A lone tryptophan near the end of the target chain marked this binding site, flanked by aromatic side chains and by arginines on loops. The target was an SRPBCC family protein, and the binder was an 82-residue helical minibinder. All structures and binding outcomes described here were computed predictions, with no experimental measurements behind them.

Target sequence: MYVESKVELNLPKSKILDLIREPGNLNKYHPFCKRNEAIKWPGNGSVDHLEYHNGMKFNREFYNWTDNGYDLRIGGKRNMAIVNWVVEGDESRSSLRVRINPNIKNYILIENRLIQRLFWFLYIKPMLQSYINHVIKGFNHFMKTETNVSPNQFGTHRWFS

Starting binder sequence: LSLKERLTYLVTAFFKKVVRFSILMARDFNGDGGDDDSDDIDDDKILAAVSGKTKYSPHSQALINDAAASYAAALAAVARLN

The predicted pose of the binder on its target:
Amino acid sequence: MYVESKVELNLPKSKILDLIREPGNLNKYHPFCKRNEAIKWPGNGSVDHLEYHNGMKFNREFYNWTDNGYDLRIGGKRNMAIVNWVVEGDESRSSLRVRINPNIKNYILIENRLIQRLFWFLYIKPMLQSYINHVIKGFNHFMKTETNVSPNQFGTHRWFS
Amino acid sequence: LSLKERLTYLVTAFFKKVVRFSILMARDFNGDGGDDDSDDIDDDKILAAVSGKTKYSPHSQALINDAAASYAAALAAVARLN
Repeated sequence: MYVESKVELNLPKSKILDLIREPGNLNKYHPFCKRNEAIKWPGNGSVDHLEYHNGMKFNREFYNWTDNGYDLRIGGKRNMAIVNWVVEGDESRSSLRVRINPNIKNYILIENRLIQRLFWFLYIKPMLQSYINHVIKGFNHFMKTETNVSPNQFGTHRWFS
Repeated sequence: LSLKERLTYLVTAFFKKVVRFSILMARDFNGDGGDDDSDDIDDDKILAAVSGKTKYSPHSQALINDAAASYAAALAAVARLN
């Protein structure tokens, strides 16, 4: 069970990598981010803080930090999700793909496969897909304009706004 | 069981999971929702959250209330069948 979103750019792969490796990079392009601040940076074992406009907040714990992106864990004592940031391309064209794998079994009782599937397809998946699509829209906006994304620029989100 | 009764069961089971999810998010990301750290959110805890007996931040309470309103709307729709 996962969602993902992708942007393709007529920019070098290094431009994507340089941005996502900046401490506090979410401040530039993440439409739901009120504040993003590095705690330990850079490389494997990096940690940053993310606060949403509604006051929800958590730390992101980074691993698999390579020349092609990184992975991270989010979400307190329940280990809410794993997120993969994958960068591909060359010096003329590049892409960023972000995938979210939520750990929803820690948040629900798994007693009925029909109810589990309804919960995923009718609630969790649409919410997460909307979220990551807005983040990718923000990323595209910043990469094309070099202008910071405004709060909720692409619409609000029921969980994060 | 009638169709109405089966749909009422499914709607209730589904929205209990939505409210439970919202309570756990409130605990993990806002540090609110009381002093109970149990992962098992029973019907009494759901009722306490929806009724306002458990303190939540305004956003966490809004998320919980939105789930409860969606449940009430879905039940009303089921009640209108046939």

At the start, the binder's first helix laid Phe14, Val18 and Phe21 against the target's Phe119 and its neighbors, while Phe29 met a target strand. The binder's third helix reached the loop carrying the target's Arg158 and that tryptophan, Trp159. Each design was made from the best design so far and compared with it.

Our model estimated that serine in place of the binder's Asn30 boosted binding. Asparagine had rested against the target's Met56, whereas serine only grazed it, so the contacts did not explain the gain. The edit was carried forward.

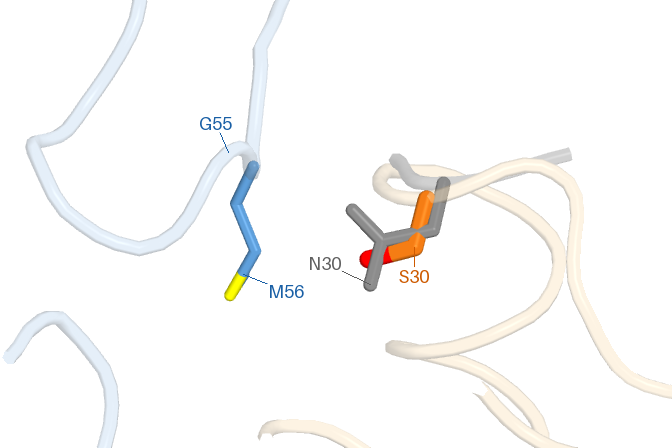
Serine (orange) in place of Asn30 (gray), with the target's Gly55 and Met56 in blue. Throughout, dashed lines are the polar contacts of just the one model drawn; the text goes by what most predictions agree on, which may be fewer bonds.

What was modeled next was valine in place of Phe21, and it appeared to impair binding. From the first helix, the ring had touched the target's Tyr107, Phe119, Tyr123, Ile124 and Trp159. Valine reached only Phe119, probably leaving this largely aromatic hollow underfilled. Phe21 stayed.

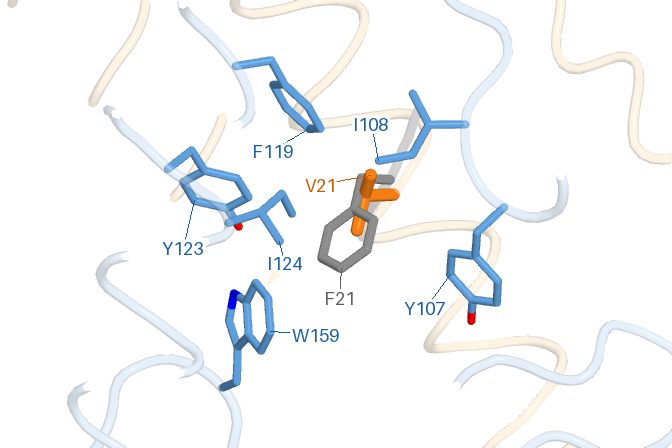
Valine in place of Phe21, with the target's Tyr107, Phe119, Tyr123, Ile124 and Trp159.

Alanine in place of Val18 yielded a binder predicted to be far looser. Valine had lain against the target's Phe119 and Tyr123, but alanine's methyl group kept only Phe119. Covering less of those rings plausibly contributed, as may a lost contact between the binder's Ala13 and the target's Ile115. The edit was dropped.

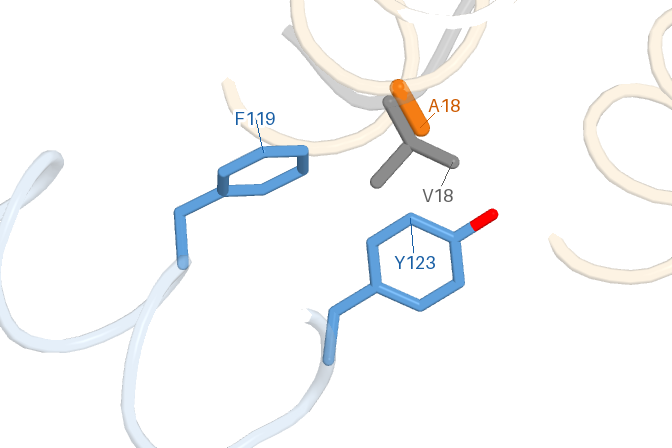
Alanine in place of Val18, with the target's Phe119 and Tyr123.

For the design with threonine in place of Lys17, the predicted strength of binding grew. Lysine had stretched across the target's Ile108, Ile115 and Phe119, while threonine settled against Ile110 and Phe119. A short, uncharged side chain may have suited this greasy patch better. The binder's Arg20 and Leu24 also gained hydrogen bonds to the target's Leu109 and Tyr107, respectively. Thr17 was kept.

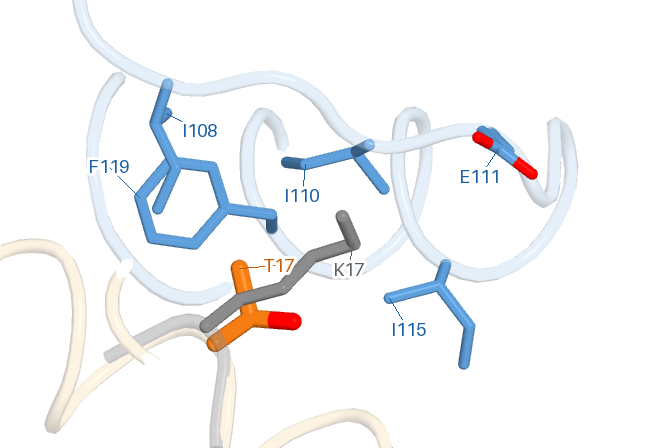
Threonine in place of Lys17, with the target's Ile108, Ile110, Ile115 and Phe119.

In the presence of arginine in place of Ala62, modeled binding appeared essentially unaffected. This third-helix alanine had made no lasting contact, and arginine merely brushed the target's Arg158 and Ser161, suggesting a position on the fringe of the interface. Ala62 remained.

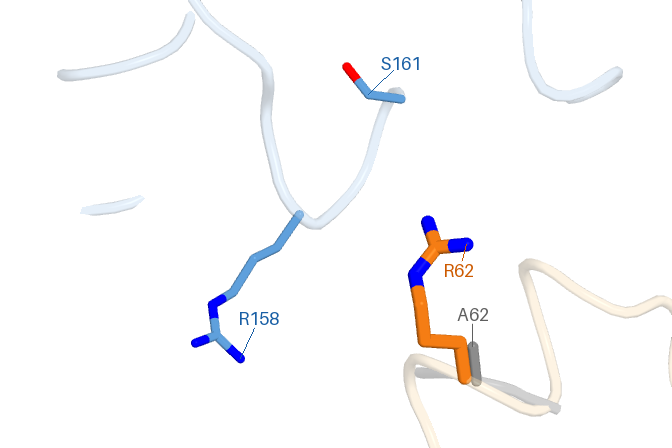
Arginine in place of Ala62, with the target's Arg158 and Ser161.

Arginine in place of Val18, histidine in place of Ser22 and leucine in place of Ser30 together rendered the binder more potent in the prediction. Arg18 preserved valine's contacts with the target's Phe119 and Tyr123, as arginine's hydrocarbon stem and flat tip can both lie against rings. Ser22 had scarcely reached Tyr123, but His22 hydrogen-bonded to it and nestled against both it and the target's Trp159. Leu30 covered the target's Gly55 and Met56, where serine had made little contact.

The binder's Phe21 lost touch with Tyr123, and its Arg20 gave up the recently gained hydrogen bond, but the added contacts apparently outweighed these losses. No single edit could be given the credit, and all three entered the best design so far.

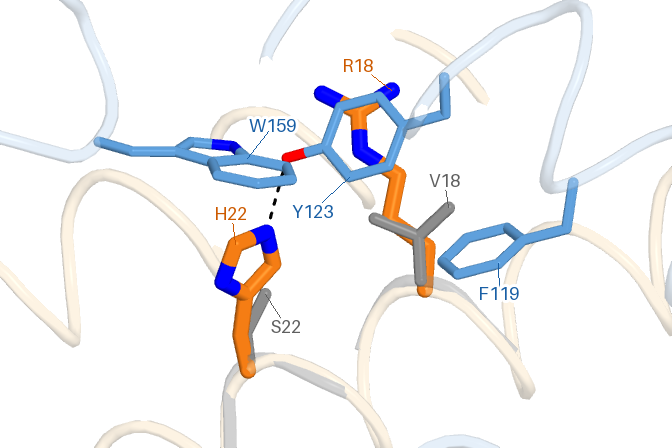
Arginine in place of Val18 and histidine in place of Ser22, with the target's Phe119, Tyr123 and Trp159.

Our model estimated that leucine in place of Phe29 left binding about the same. Leucine lost the ring's contacts with the target's Gly75 and Tyr107, yet held on to Met56, Phe58, Met80 and the hydrogen bond between its own backbone and that of the target's Lys57. A sizeable hydrophobic side chain therefore seemed enough, aromatic or not. With nothing gained, Phe29 stayed.

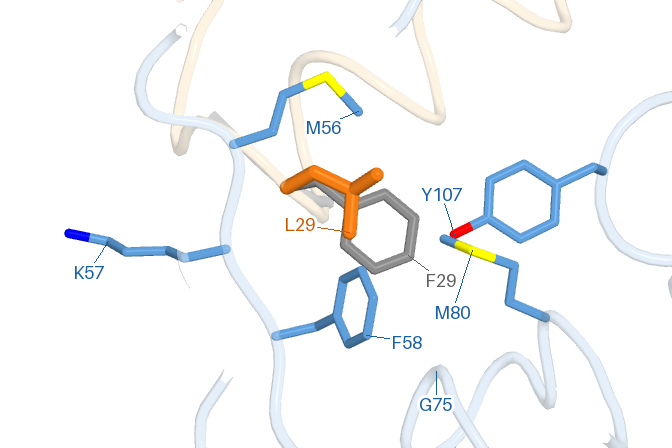
Leucine in place of Phe29, with the target's Met56, Lys57, Phe58, Gly75, Met80 and Tyr107.

What was modeled in the next design was arginine in place of Phe29, and it appeared to impair binding severely. Of the ring's target partners, only Met56 remained. The backbone hydrogen bond vanished, and the binder's neighboring Leu30 came away from the strand. A charge was probably poorly tolerated in this nonpolar pocket, and the edit was discarded.

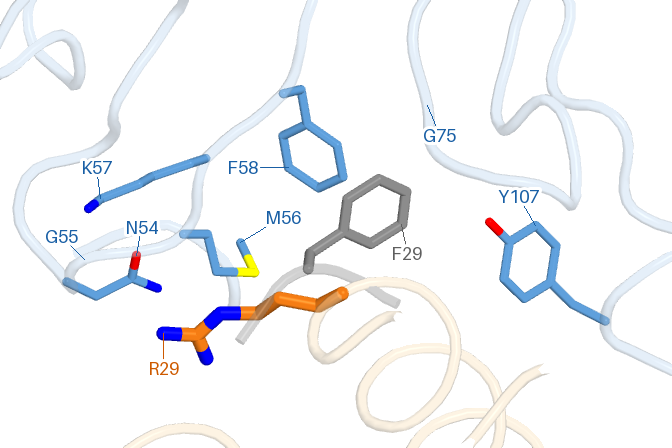
Arginine in place of Phe29, with the target's Met56, Lys57, Phe58, Gly75 and Tyr107.

Phenylalanine in place of Arg18, applied to this binder, yielded looser predicted binding. Both side chains lay against the target's Phe119 and Tyr123, so the contacts offered no clear reason. Pairing a ring with other rings did not guarantee an advantage, and Arg18 was retained.

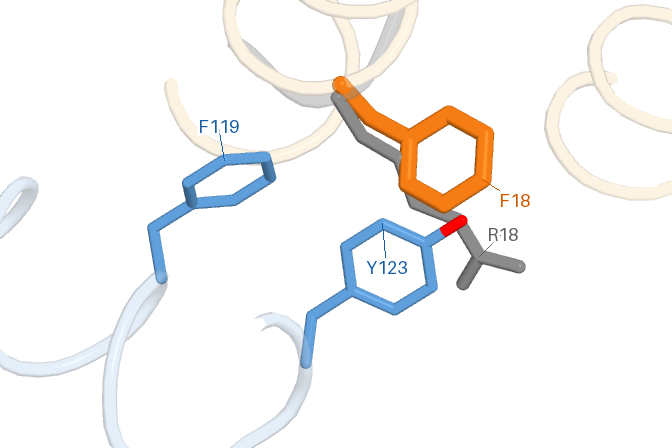
Phenylalanine in place of Arg18, with the target's Phe119 and Tyr123.

For the design with threonine in place of His59, the computed strength of binding persisted. This third-helix histidine had touched the target's Asn54 and Trp159, hydrogen-bonding to the former and to the backbone of the latter. Threonine simply leaned on Asn54. Those bonds may have added little over bonds to water, or new contacts from the binder's Arg20 and Leu24 may have compensated. His59 stayed.

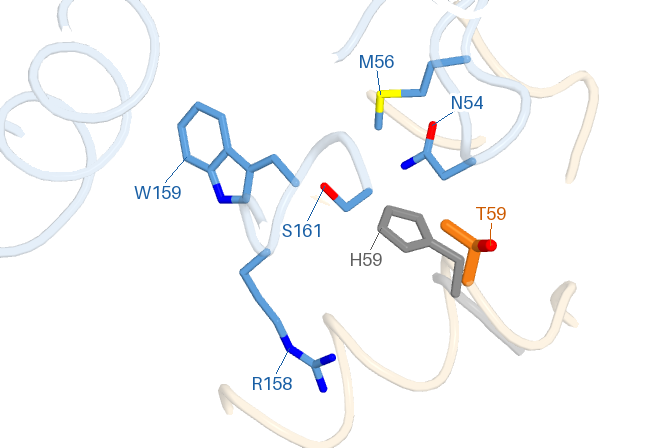
Threonine in place of His59, with the target's Asn54, Met56, Arg158 and Trp159.

With methionine in place of Phe14, predicted binding appeared unaffected. Methionine met the same Leu118, Phe119 and Leu122 on the target's helix, suggesting that a flexible nonpolar chain could cover this surface about as well as a ring. The edit was not adopted.

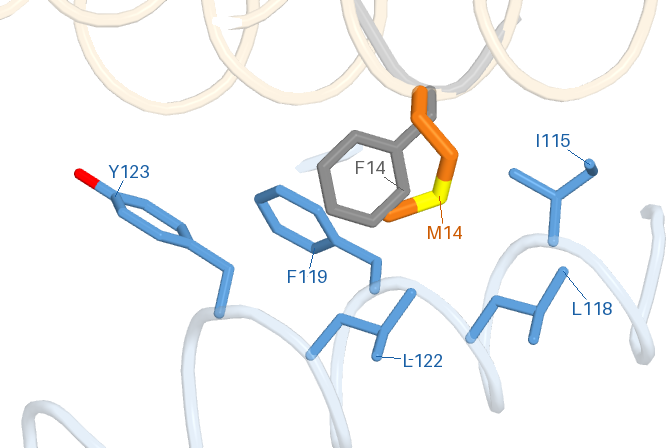
Methionine in place of Phe14, with the target's Leu118, Phe119 and Leu122.

Glutamine in place of Arg18, arginine in place of Leu24 and serine in place of His59 were predicted to leave the binder about as potent as the best design so far. Gln18 still reached the target's Phe119 and Tyr123. Arg24 kept leucine's contact with the target's Tyr107 and added Leu109 and Arg78, though it brought a positive charge close to that of Arg78. Ser59 lost histidine's hydrogen bonds and only skimmed the target's Asn54. Gains and losses may have canceled, and none of the edits was kept.

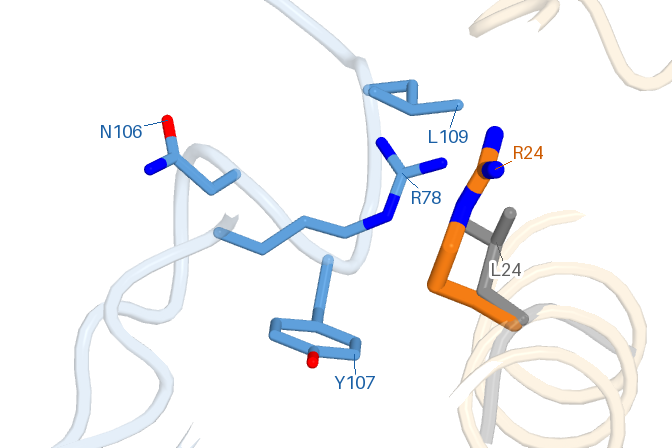
Arginine in place of Leu24, with the target's Arg78, Asn106, Tyr107 and Leu109.

Our model estimated that lysine in place of Arg18, methionine in place of Leu63 and histidine in place of Asp66 together diminished binding. Lys18 maintained the contacts with the target's Phe119 and Tyr123, and Met63, like leucine, touched the target's Arg158. His66 also touched Arg158, but without aspartate's salt bridge. Losing that charge pair was a plausible cause, although no design isolated it. All three edits were set aside.

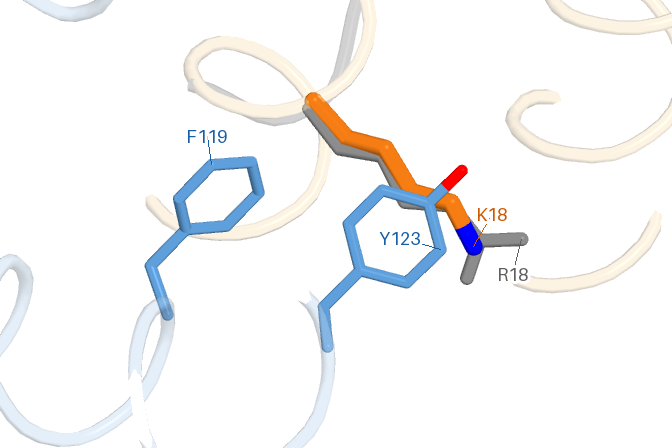
Lysine in place of Arg18, with the target's Phe119 and Tyr123.

What was modeled in this case was glutamate in place of Leu63, and it appeared to weaken binding. Leucine had rested against the target's Arg158, and glutamate formed a salt bridge with it instead. Because the binder's Asp66 already paired with that arginine, another acid may not have repaid the cost of shedding its water. Leu63 remained.

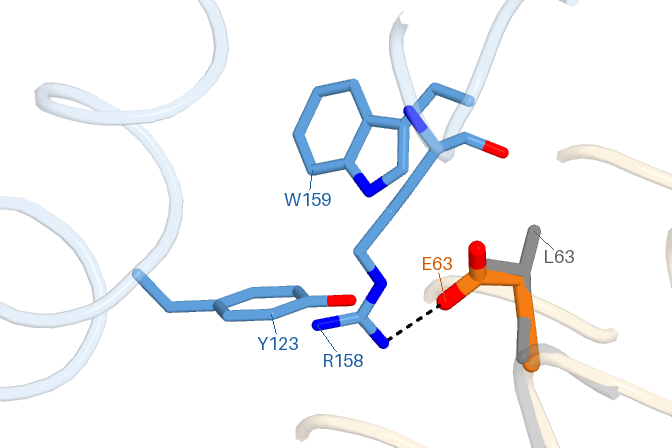
Glutamate in place of Leu63, with the target's Tyr123, Arg158 and Trp159.

Glycine in place of Arg18 yielded a binder expected to hold the target more loosely. Glycine lost the target's Tyr123 and hardly reached Phe119, echoing the earlier alanine. Its flexibility may also have unsettled the first helix. The edit was dropped.

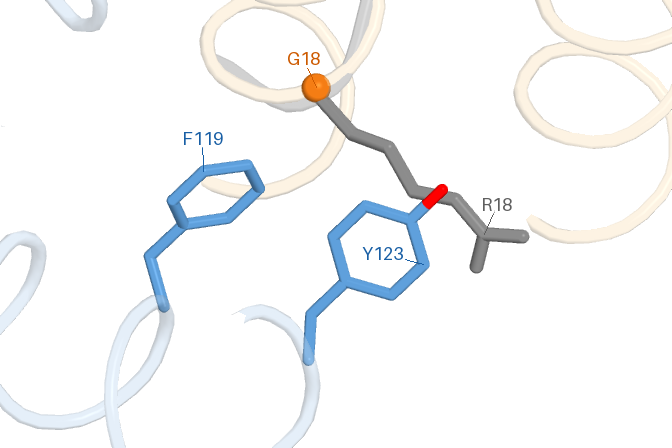
Glycine in place of Arg18, with the target's Phe119 and Tyr123.

The best design overall carried threonine in place of Lys17, arginine in place of Val18, histidine in place of Ser22 and leucine in place of Asn30. It was predicted to bind far better than the start, with a confidently modeled interface.

Final binder sequence: LSLKERLTYLVTAFFKTRVRFHILMARDFLGDGGDDDSDDIDDDKILAAVSGKTKYSPHSQALINDAAASYAAALAAVARLN

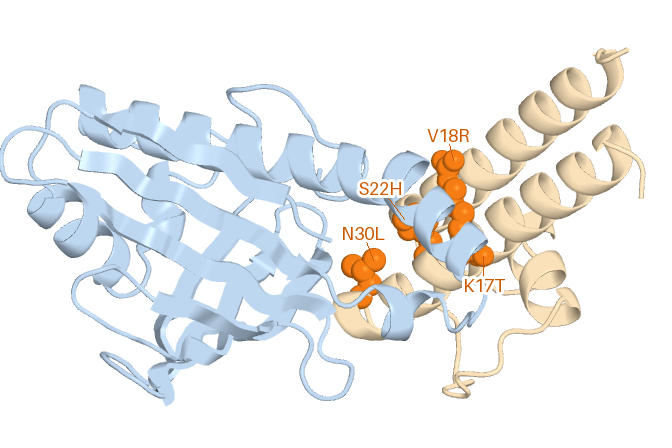
The final complex, with the target in pale blue, the binder in pale orange and side chains that differ from the start as orange spheres.

The predictions favored a binder whose first helix covered the target's nonpolar surface. Binder position 21 did better with a large ring than with valine among the target's Tyr107, Phe119 and Trp159. Position 29 called for a hydrophobic side chain, phenylalanine or leucine, against the target's Met56, Phe58 and Met80, while position 14 accepted phenylalanine or methionine. Position 18 seemed to need enough reach to meet the target's Phe119 and Tyr123, as valine and arginine had, although phenylalanine showed that reach alone was insufficient. Threonine was preferred to lysine at 17, and His22 and Leu30 were favored as a set with Arg18.

Around this core, the best design paired its Asp28 and Asp39 with the target's Arg78 and its Asp66 with the target's Arg158, though none of these acids was tested alone. Binder positions 59 and 62 tolerated the edits tried. The predictions argued against very small residues at 18, shrinking the ring at 21, arginine at 29, and trading the leucine at 63 for an additional salt bridge.